Antibody substitutions against a cyanobacterial antibiotic biosynthesis monooxygenase

The target was an antibiotic biosynthesis monooxygenase from Cyanophyceae.

Target sequence: MTQLTVVAKIQAKSGSEAVLYQELLQLIQPTLLEEGCLNYDLHRSIEDKTLFLFYENWASRVFWEKQIVSEHIGVFQKNTEGLIENWELLLMKPEKSRS

Starting antibody Fv, numbered sequentially along each chain: VH: QVQLQQSGAELVKPGASVKLSCKASGYTSTLYSFYWVKQRPGQGLEWIGEIDIENGKTNFNEKFKSKATLTVDKSSSTAYMQLSSLTSEDSAVYYCTRGYVMAYWGQGTLVTVSA VL: DIQMTQSPASLSVSVGETVTITCRASENIMFYLAWYQQKQGKSPQLLVYATNIRADGVPSRFSGSGSGTQYSLKINSLQSEDFGSYYCQHFSYGSRTFGGGTKLEIK

Predicted complex (target, then binder):
Amino acid sequence: MTQLTVVAKIQAKSGSEAVLYQELLQLIQPTLLEEGCLNYDLHRSIEDKTLFLFYENWASRVFWEKQIVSEHIGVFQKNTEGLIENWELLLMKPEKSRS
Amino acid sequence: QVQLQQSGAELVKPGASVKLSCKASGYTSTLYSFYWVKQRPGQGLEWIGEIDIENGKTNFNEKFKSKATLTVDKSSSTAYMQLSSLTSEDSAVYYCTRGYVMAYWGQGTLVTVSA
Amino acid sequence: DIQMTQSPASLSVSVGETVTITCRASENIMFYLAWYQQKQGKSPQLLVYATNIRADGVPSRFSGSGSGTQYSLKINSLQSEDFGSYYCQHFSYGSRTFGGGTKLEIK
Repeated sequence: MTQLTVVAKIQAKSGSEAVLYQELLQLIQPTLLEEGCLNYDLHRSIEDKTLFLFYENWASRVFWEKQIVSEHIGVFQKNTEGLIENWELLLMKPEKSRS
Repeated sequence: QVQLQQSGAELVKPGASVKLSCKASGYTSTLYSFYWVKQRPGQGLEWIGEIDIENGKTNFNEKFKSKATLTVDKSSSTAYMQLSSLTSEDSAVYYCTRGYVMAYWGQGTLVTVSA
Repeated sequence: DIQMTQSPASLSVSVGETVTITCRASENIMFYLAWYQQKQGKSPQLLVYATNIRADGVPSRFSGSGSGTQYSLKINSLQSEDFGSYYCQHFSYGSRTFGGGTKLEIK
């Protein structure tokens, strides 16, 4: 199995960042309990209050693929309808991982 | 490598039922769901539904909820789809797939409903 | 339910051209969009999922993009093996819907 790193950049619509933030927080504990989740860390841009980032590691790509169709992601999608301006995903592999 | 082998072509009468099979082989220990897709001749693709091989839970396209019944046999890694009360609209190629992003596809089963 | 409108329905192109196929969702599907290729008489094959992630073994000339309700598949420098039908698919909100397809033919 090859470890997968995922970086997800999430841009809130202006004025929606507080509600989106609360919904992003709700993803953390359920995701940490998913099979193959190694970490799931939420970040917020210092200069742009509408910009968030998840830094994630998964034991393999298939575990991440399962997570993106999970029930708690479905709840998140419903609760954030209309709140998100843009998404960006980067799938990467660790190079000489130290963690 | 994941491989999906589907049952052979079916020629059936209107009003009858048919049961299609899809046998998975290869490395599948982390792939828990089978998905089913319909393709009518010269037409696009329609998702029918899915079933989790570990617990038997299903999720259906509402259009097919009364048409299709999904089951699994975990010991043989085989999924089944029964189509009931067949009409000419059910004439299609039916695919089974696996992977949460539907990466693995069977060869398809042609079902022809003809009076 | 979320509907997917795919365009164009067909396209006649030559080897070496760059083509773009588009898909519009009736609701915001975030990044939950995949693209499939189906060659005549064959099963569909996954090309791209989560908007822009290429499936294993898919050449880099295939690229996906988009957000919200508007998505595109771009094929740079078309090869002879690229002719066939292309389908988009959303997989958000616990359901899956395919677009109507785009037939890519040799000019």

All structures and outcomes below were computed with a structural model and, though plausible, have not been verified by experiment.

Round 1 tried light Y93D, which ranked worse than the starting design, the initial reference. Light Tyr93, in CDR-L3, had packed against target Gln77 and Lys78 and made a backbone hydrogen bond to Gln77. The shorter aspartate kept no steady contact, even with a lysine nearby.

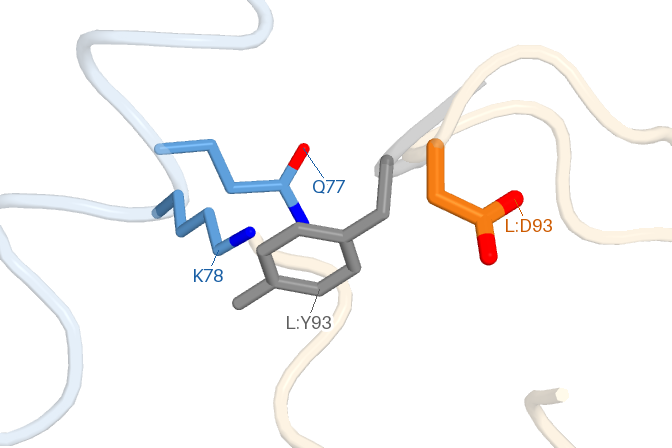
Light Y93D beside target Gln77 and Lys78, with the old side chain gray, the new one orange and target residues blue. Here and below, any dashes link polar atoms that lie close in one sampled model; only those that persist from model to model count as bonds in the text.

Round 2 paired heavy Y100L with light F91W and ranked far worse. Heavy Tyr100, in CDR-H3, had lain across target Val62, Glu65, Lys66 and Val69, while light Phe91, in CDR-L3, covered target Ile68 and Val69. The model could no longer place the antibody reliably. Lost coverage, crowding or both could have been responsible.

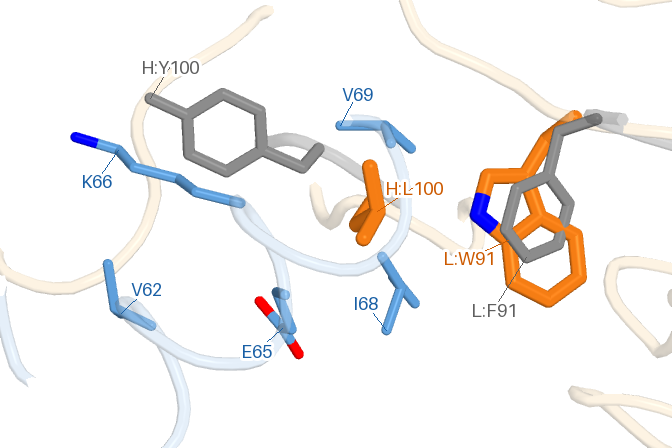
Heavy Y100L and light F91W with target Val62, Glu65, Lys66, Ile68 and Val69.

Heavy Y100Q, in round 3, ranked worse. The antibody shifted to a different pose, where the glutamine touched target Val69 and hydrogen-bonded to Gln77 and the Gly74 backbone. These polar contacts apparently could not replace a broad ring lying along the helix.

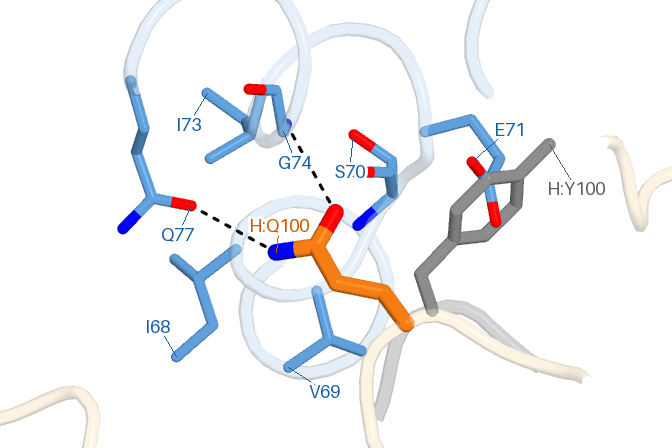
Heavy Y100Q near target Val69, Gly74 and Gln77, with the old binder laid onto the new pose.

With light Y49I in round 4, the design ranked far worse. This framework tyrosine had hydrogen-bonded to target Arg61 and Glu65 and packed against Trp64 and Glu65. Isoleucine has neither the hydroxyl nor the reach, which may explain why no dependable pose emerged.

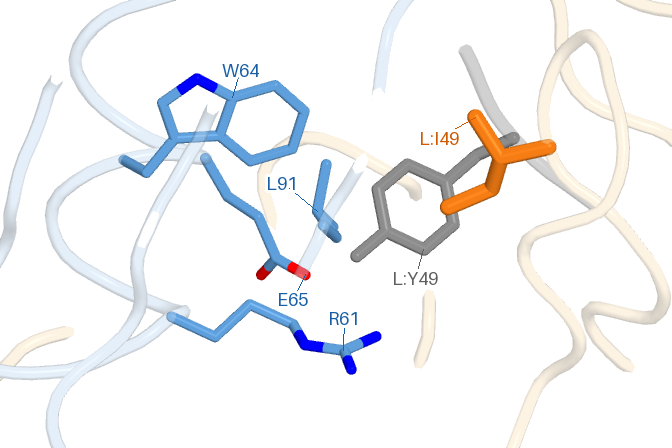
Light Y49I laid onto the earlier pose, near target Arg61, Trp64 and Glu65.

Round 5 combined light I53F and F91Y, and the pair ranked far worse. Light Ile53, in CDR-L2, had rested on target Leu91 in a strand, and light Phe91 on target Ile68 and Val69. The variant's placement was uncertain. Both substitutions added bulk at hydrophobic contacts, but their effects could not be separated.

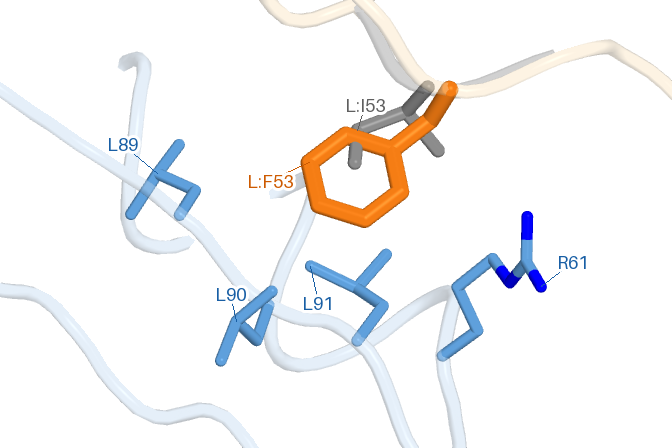
Light I53F laid onto the earlier pose, near target Leu89 and Leu91.

Light A50S followed in round 6 and ranked far worse. The CDR-L2 alanine had only grazed target Trp64 and Leu89, yet serine left no convincing pose. So faint a contact hardly explains the loss, though a hydroxyl may be costly to bury beside these nonpolar side chains.

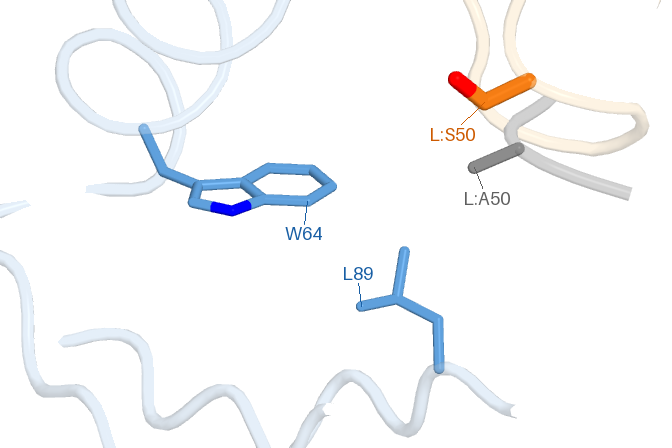
Light A50S beside target Trp64 and Leu89.

Round 7 introduced heavy T30L, which ranked better and became the reference. The CDR-H1 threonine had packed only against target Phe63, whereas leucine reached Val62 as well. A longer, wholly nonpolar side chain probably covered this hydrophobic stretch of helix more fully.

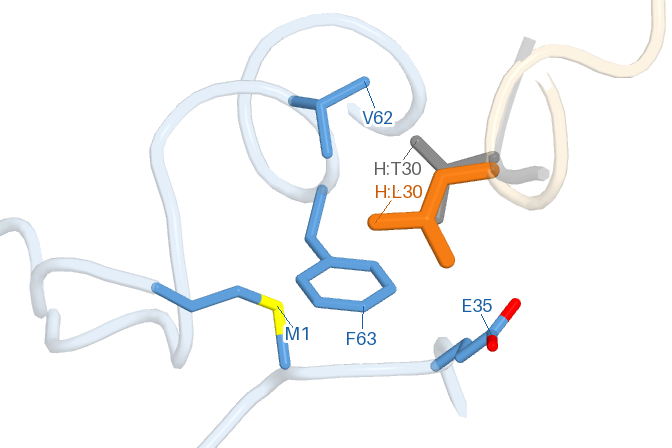
Heavy T30L with target Val62 and Phe63.

Heavy Y32N, in round 8, ranked about the same and was not kept. The CDR-H1 tyrosine had hydrogen-bonded to target Glu35 in a loop and packed against Lys66, while asparagine merely brushed Lys66. The tyrosine's contacts therefore seemed dispensable.

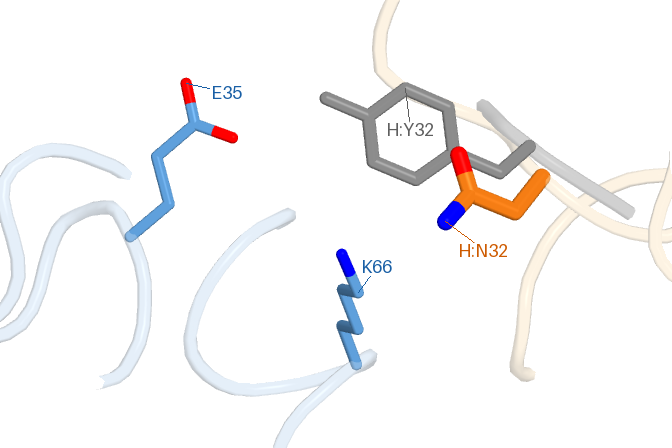
Heavy Y32N with target Glu35 and Lys66.

Round 9 joined heavy Y32N to heavy D52N, and the design ranked better. Both substitutions entered the reference alongside heavy T30L. Heavy Asn32 again only skimmed target Lys66, and heavy position 52, in CDR-H2, had no steady contact before or after. Since Y32N alone had made little difference, the gain pointed to D52N, at least in this pairing. Removing a negative charge may have helped, but direct contacts did not explain it.

The light-chain contacts also shifted in this round. Light Phe31 gained packing against target Trp64, and light Tyr32 packed against target Ile73 but lost its hydrogen bond to the Ile68 backbone. Light Tyr93 gave up its contacts with target Gln77 and picked up Val69.

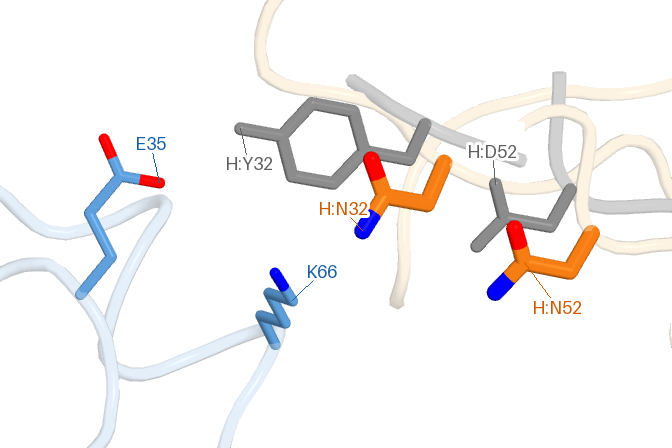
Heavy Y32N and D52N, shown with target Glu35 and Lys66.

In round 10, heavy S33Y ranked level with the reference and was set aside. Neither side chain at this CDR-H1 position touched the target steadily, so the ring added no interface. Light Tyr93 lost its contact with target Val69 at no evident cost.

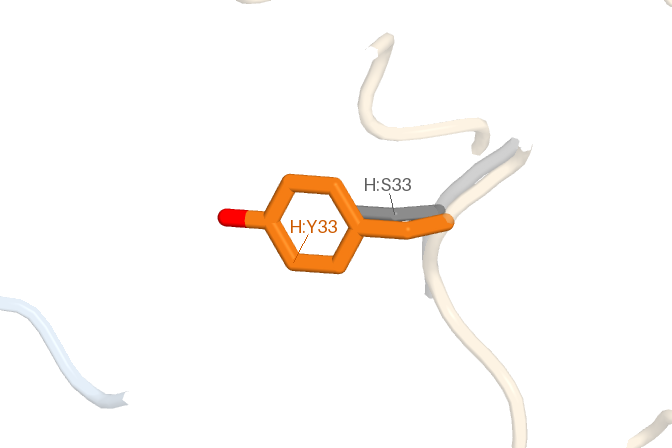
Heavy S33Y, with no target residue close enough to be drawn.

Round 11 made two CDR-L1 substitutions, light M30I and Y32F, and ranked much the same, leaving the reference unchanged. Isoleucine preserved the packing against target Ile84 and Trp87, though the backbone hydrogen bond to Trp87 disappeared. Phenylalanine still covered target Ile68, Ile73 and Gln77. Elsewhere, light Tyr49 gained target Trp64, light Phe31 lost target Trp64 and Ile68, and light Tyr93 lost target Val69. Retained hydrophobic coverage at the substituted positions probably made the pair tolerable.

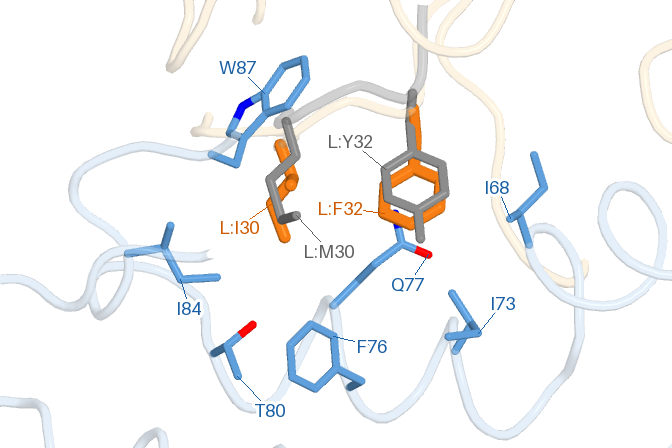
Light M30I and Y32F with target Ile68, Ile73, Gln77, Ile84 and Trp87.

Heavy Y100V and light F31Y, together in round 12, ranked far worse. Heavy Tyr100 had spanned target Val62, Glu65, Lys66 and Val69, and light Phe31, in CDR-L1, had nestled among target Trp64, Ile68, Trp87 and Leu89. No reliable pose remained. Valine may have been too short for the helix, or the added hydroxyl ill suited to the hydrophobic cluster, or both.

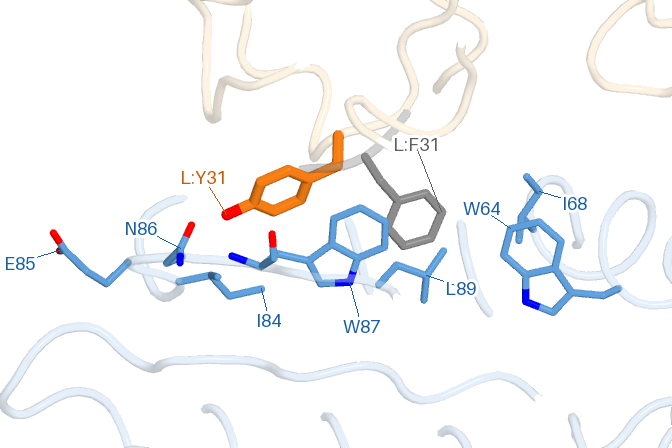
Light F31Y among target Trp64, Ile68, Trp87 and Leu89.

Round 13 tested light F91D, which ranked far worse. Where the ring had packed against target Ile68 and Val69, aspartate scarcely reached Val69. New contacts, including light Met30 against target Phe76 and a hydrogen bond from light His90 to target Gln77, did not compensate, and light Phe31 and Tyr93 each lost some packing. A short, charged side chain was likely a poor cover for this aliphatic patch.

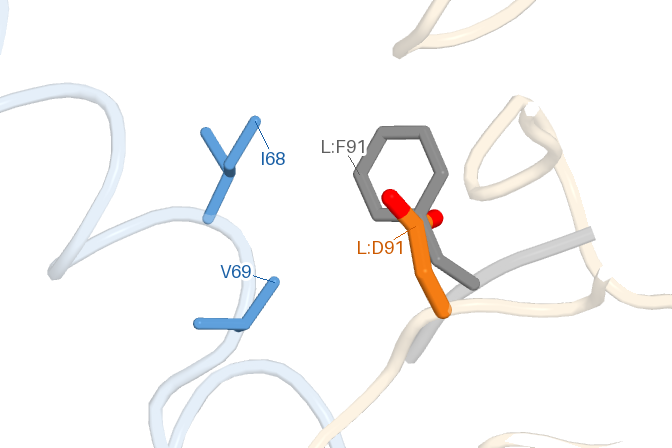
Light F91D beside target Ile68 and Val69.

Light Y93N ranked worse in round 14. The tyrosine, by then lying against target Val69, Ser70 and Glu71, gave way to an asparagine with only a backbone hydrogen bond to target Gln77. Light Tyr32 regained its bond to the target Ile68 backbone, but several other CDR-L1 contacts vanished. As with aspartate, a small polar residue seemed unable to replace the ring's packing.

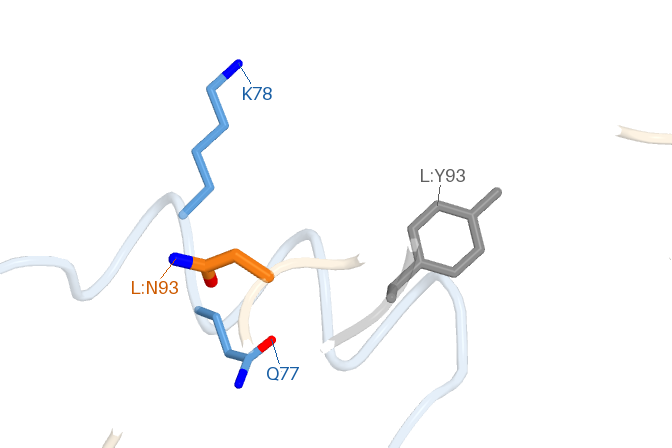
Light Y93N near target Gln77 and Lys78, with the old binder laid onto the new pose.

Round 15 put light Y32D together with light F91Y and ranked far worse. The original rings had jointly covered target Ile68, Val69, Ile73 and Gln77, and the model found no trustworthy pose for the variant. Either the new charge or the added hydroxyl could have disturbed this largely nonpolar surface. F91Y had also appeared in round 5, but was never tested alone.

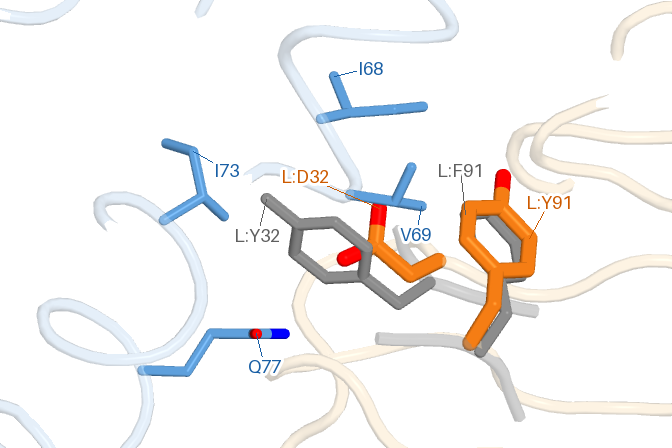
Light Y32D and F91Y laid onto the earlier pose, near target Ile68, Val69, Ile73 and Gln77.

The best design was the round 9 reference, carrying heavy T30L, Y32N and D52N. It ranked far better than the start, and its interface was predicted with confidence.

Final sequence: VH: QVQLQQSGAELVKPGASVKLSCKASGYTSLLNSFYWVKQRPGQGLEWIGEINIENGKTNFNEKFKSKATLTVDKSSSTAYMQLSSLTSEDSAVYYCTRGYVMAYWGQGTLVTVSA VL: DIQMTQSPASLSVSVGETVTITCRASENIMFYLAWYQQKQGKSPQLLVYATNIRADGVPSRFSGSGSGTQYSLKINSLQSEDFGSYYCQHFSYGSRTFGGGTKLEIK

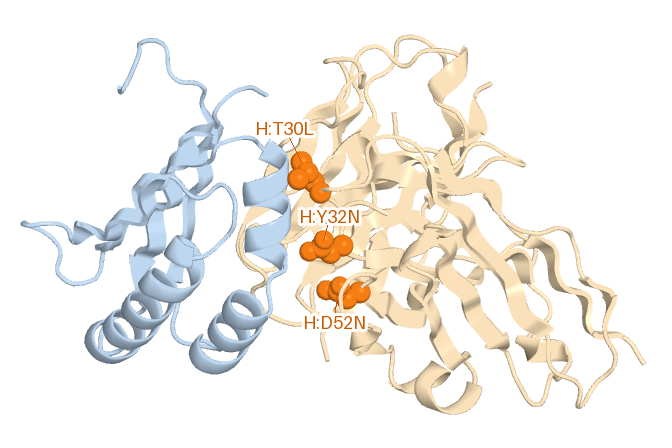
The final complex, with the target pale blue, the binder pale orange and side chains that differ from the start as orange spheres.

Overall, the predictions favored aromatic cover over the target's helical face and neighboring strand residues. Heavy Tyr100, light Tyr49, light Phe91 and light Tyr93 had the clearest support, since replacing each alone ranked worse, and light Tyr49 also supplied hydrogen bonds to target Arg61 and Glu65. Light Ala50 was best left as it was. Light Phe31 and Ile53 made hydrophobic contacts worth keeping, though they were changed only in pairs, while light positions 30 and 32 accepted similar nonpolar residues together.

The favored changes were leucine at heavy position 30, against target Val62 and Phe63, and neutral asparagine at heavy position 52, accompanied by Y32N. The modelled salt bridge from heavy Lys57 to target Glu71 went untested, as did the possible repulsion between light Glu27 and target Glu81. The predictions argued against trading interface rings for smaller polar or charged residues, heavy Tyr32 excepted, and suggested caution about adding bulk or hydroxyls near target Trp64, Ile68, Val69 and Leu89.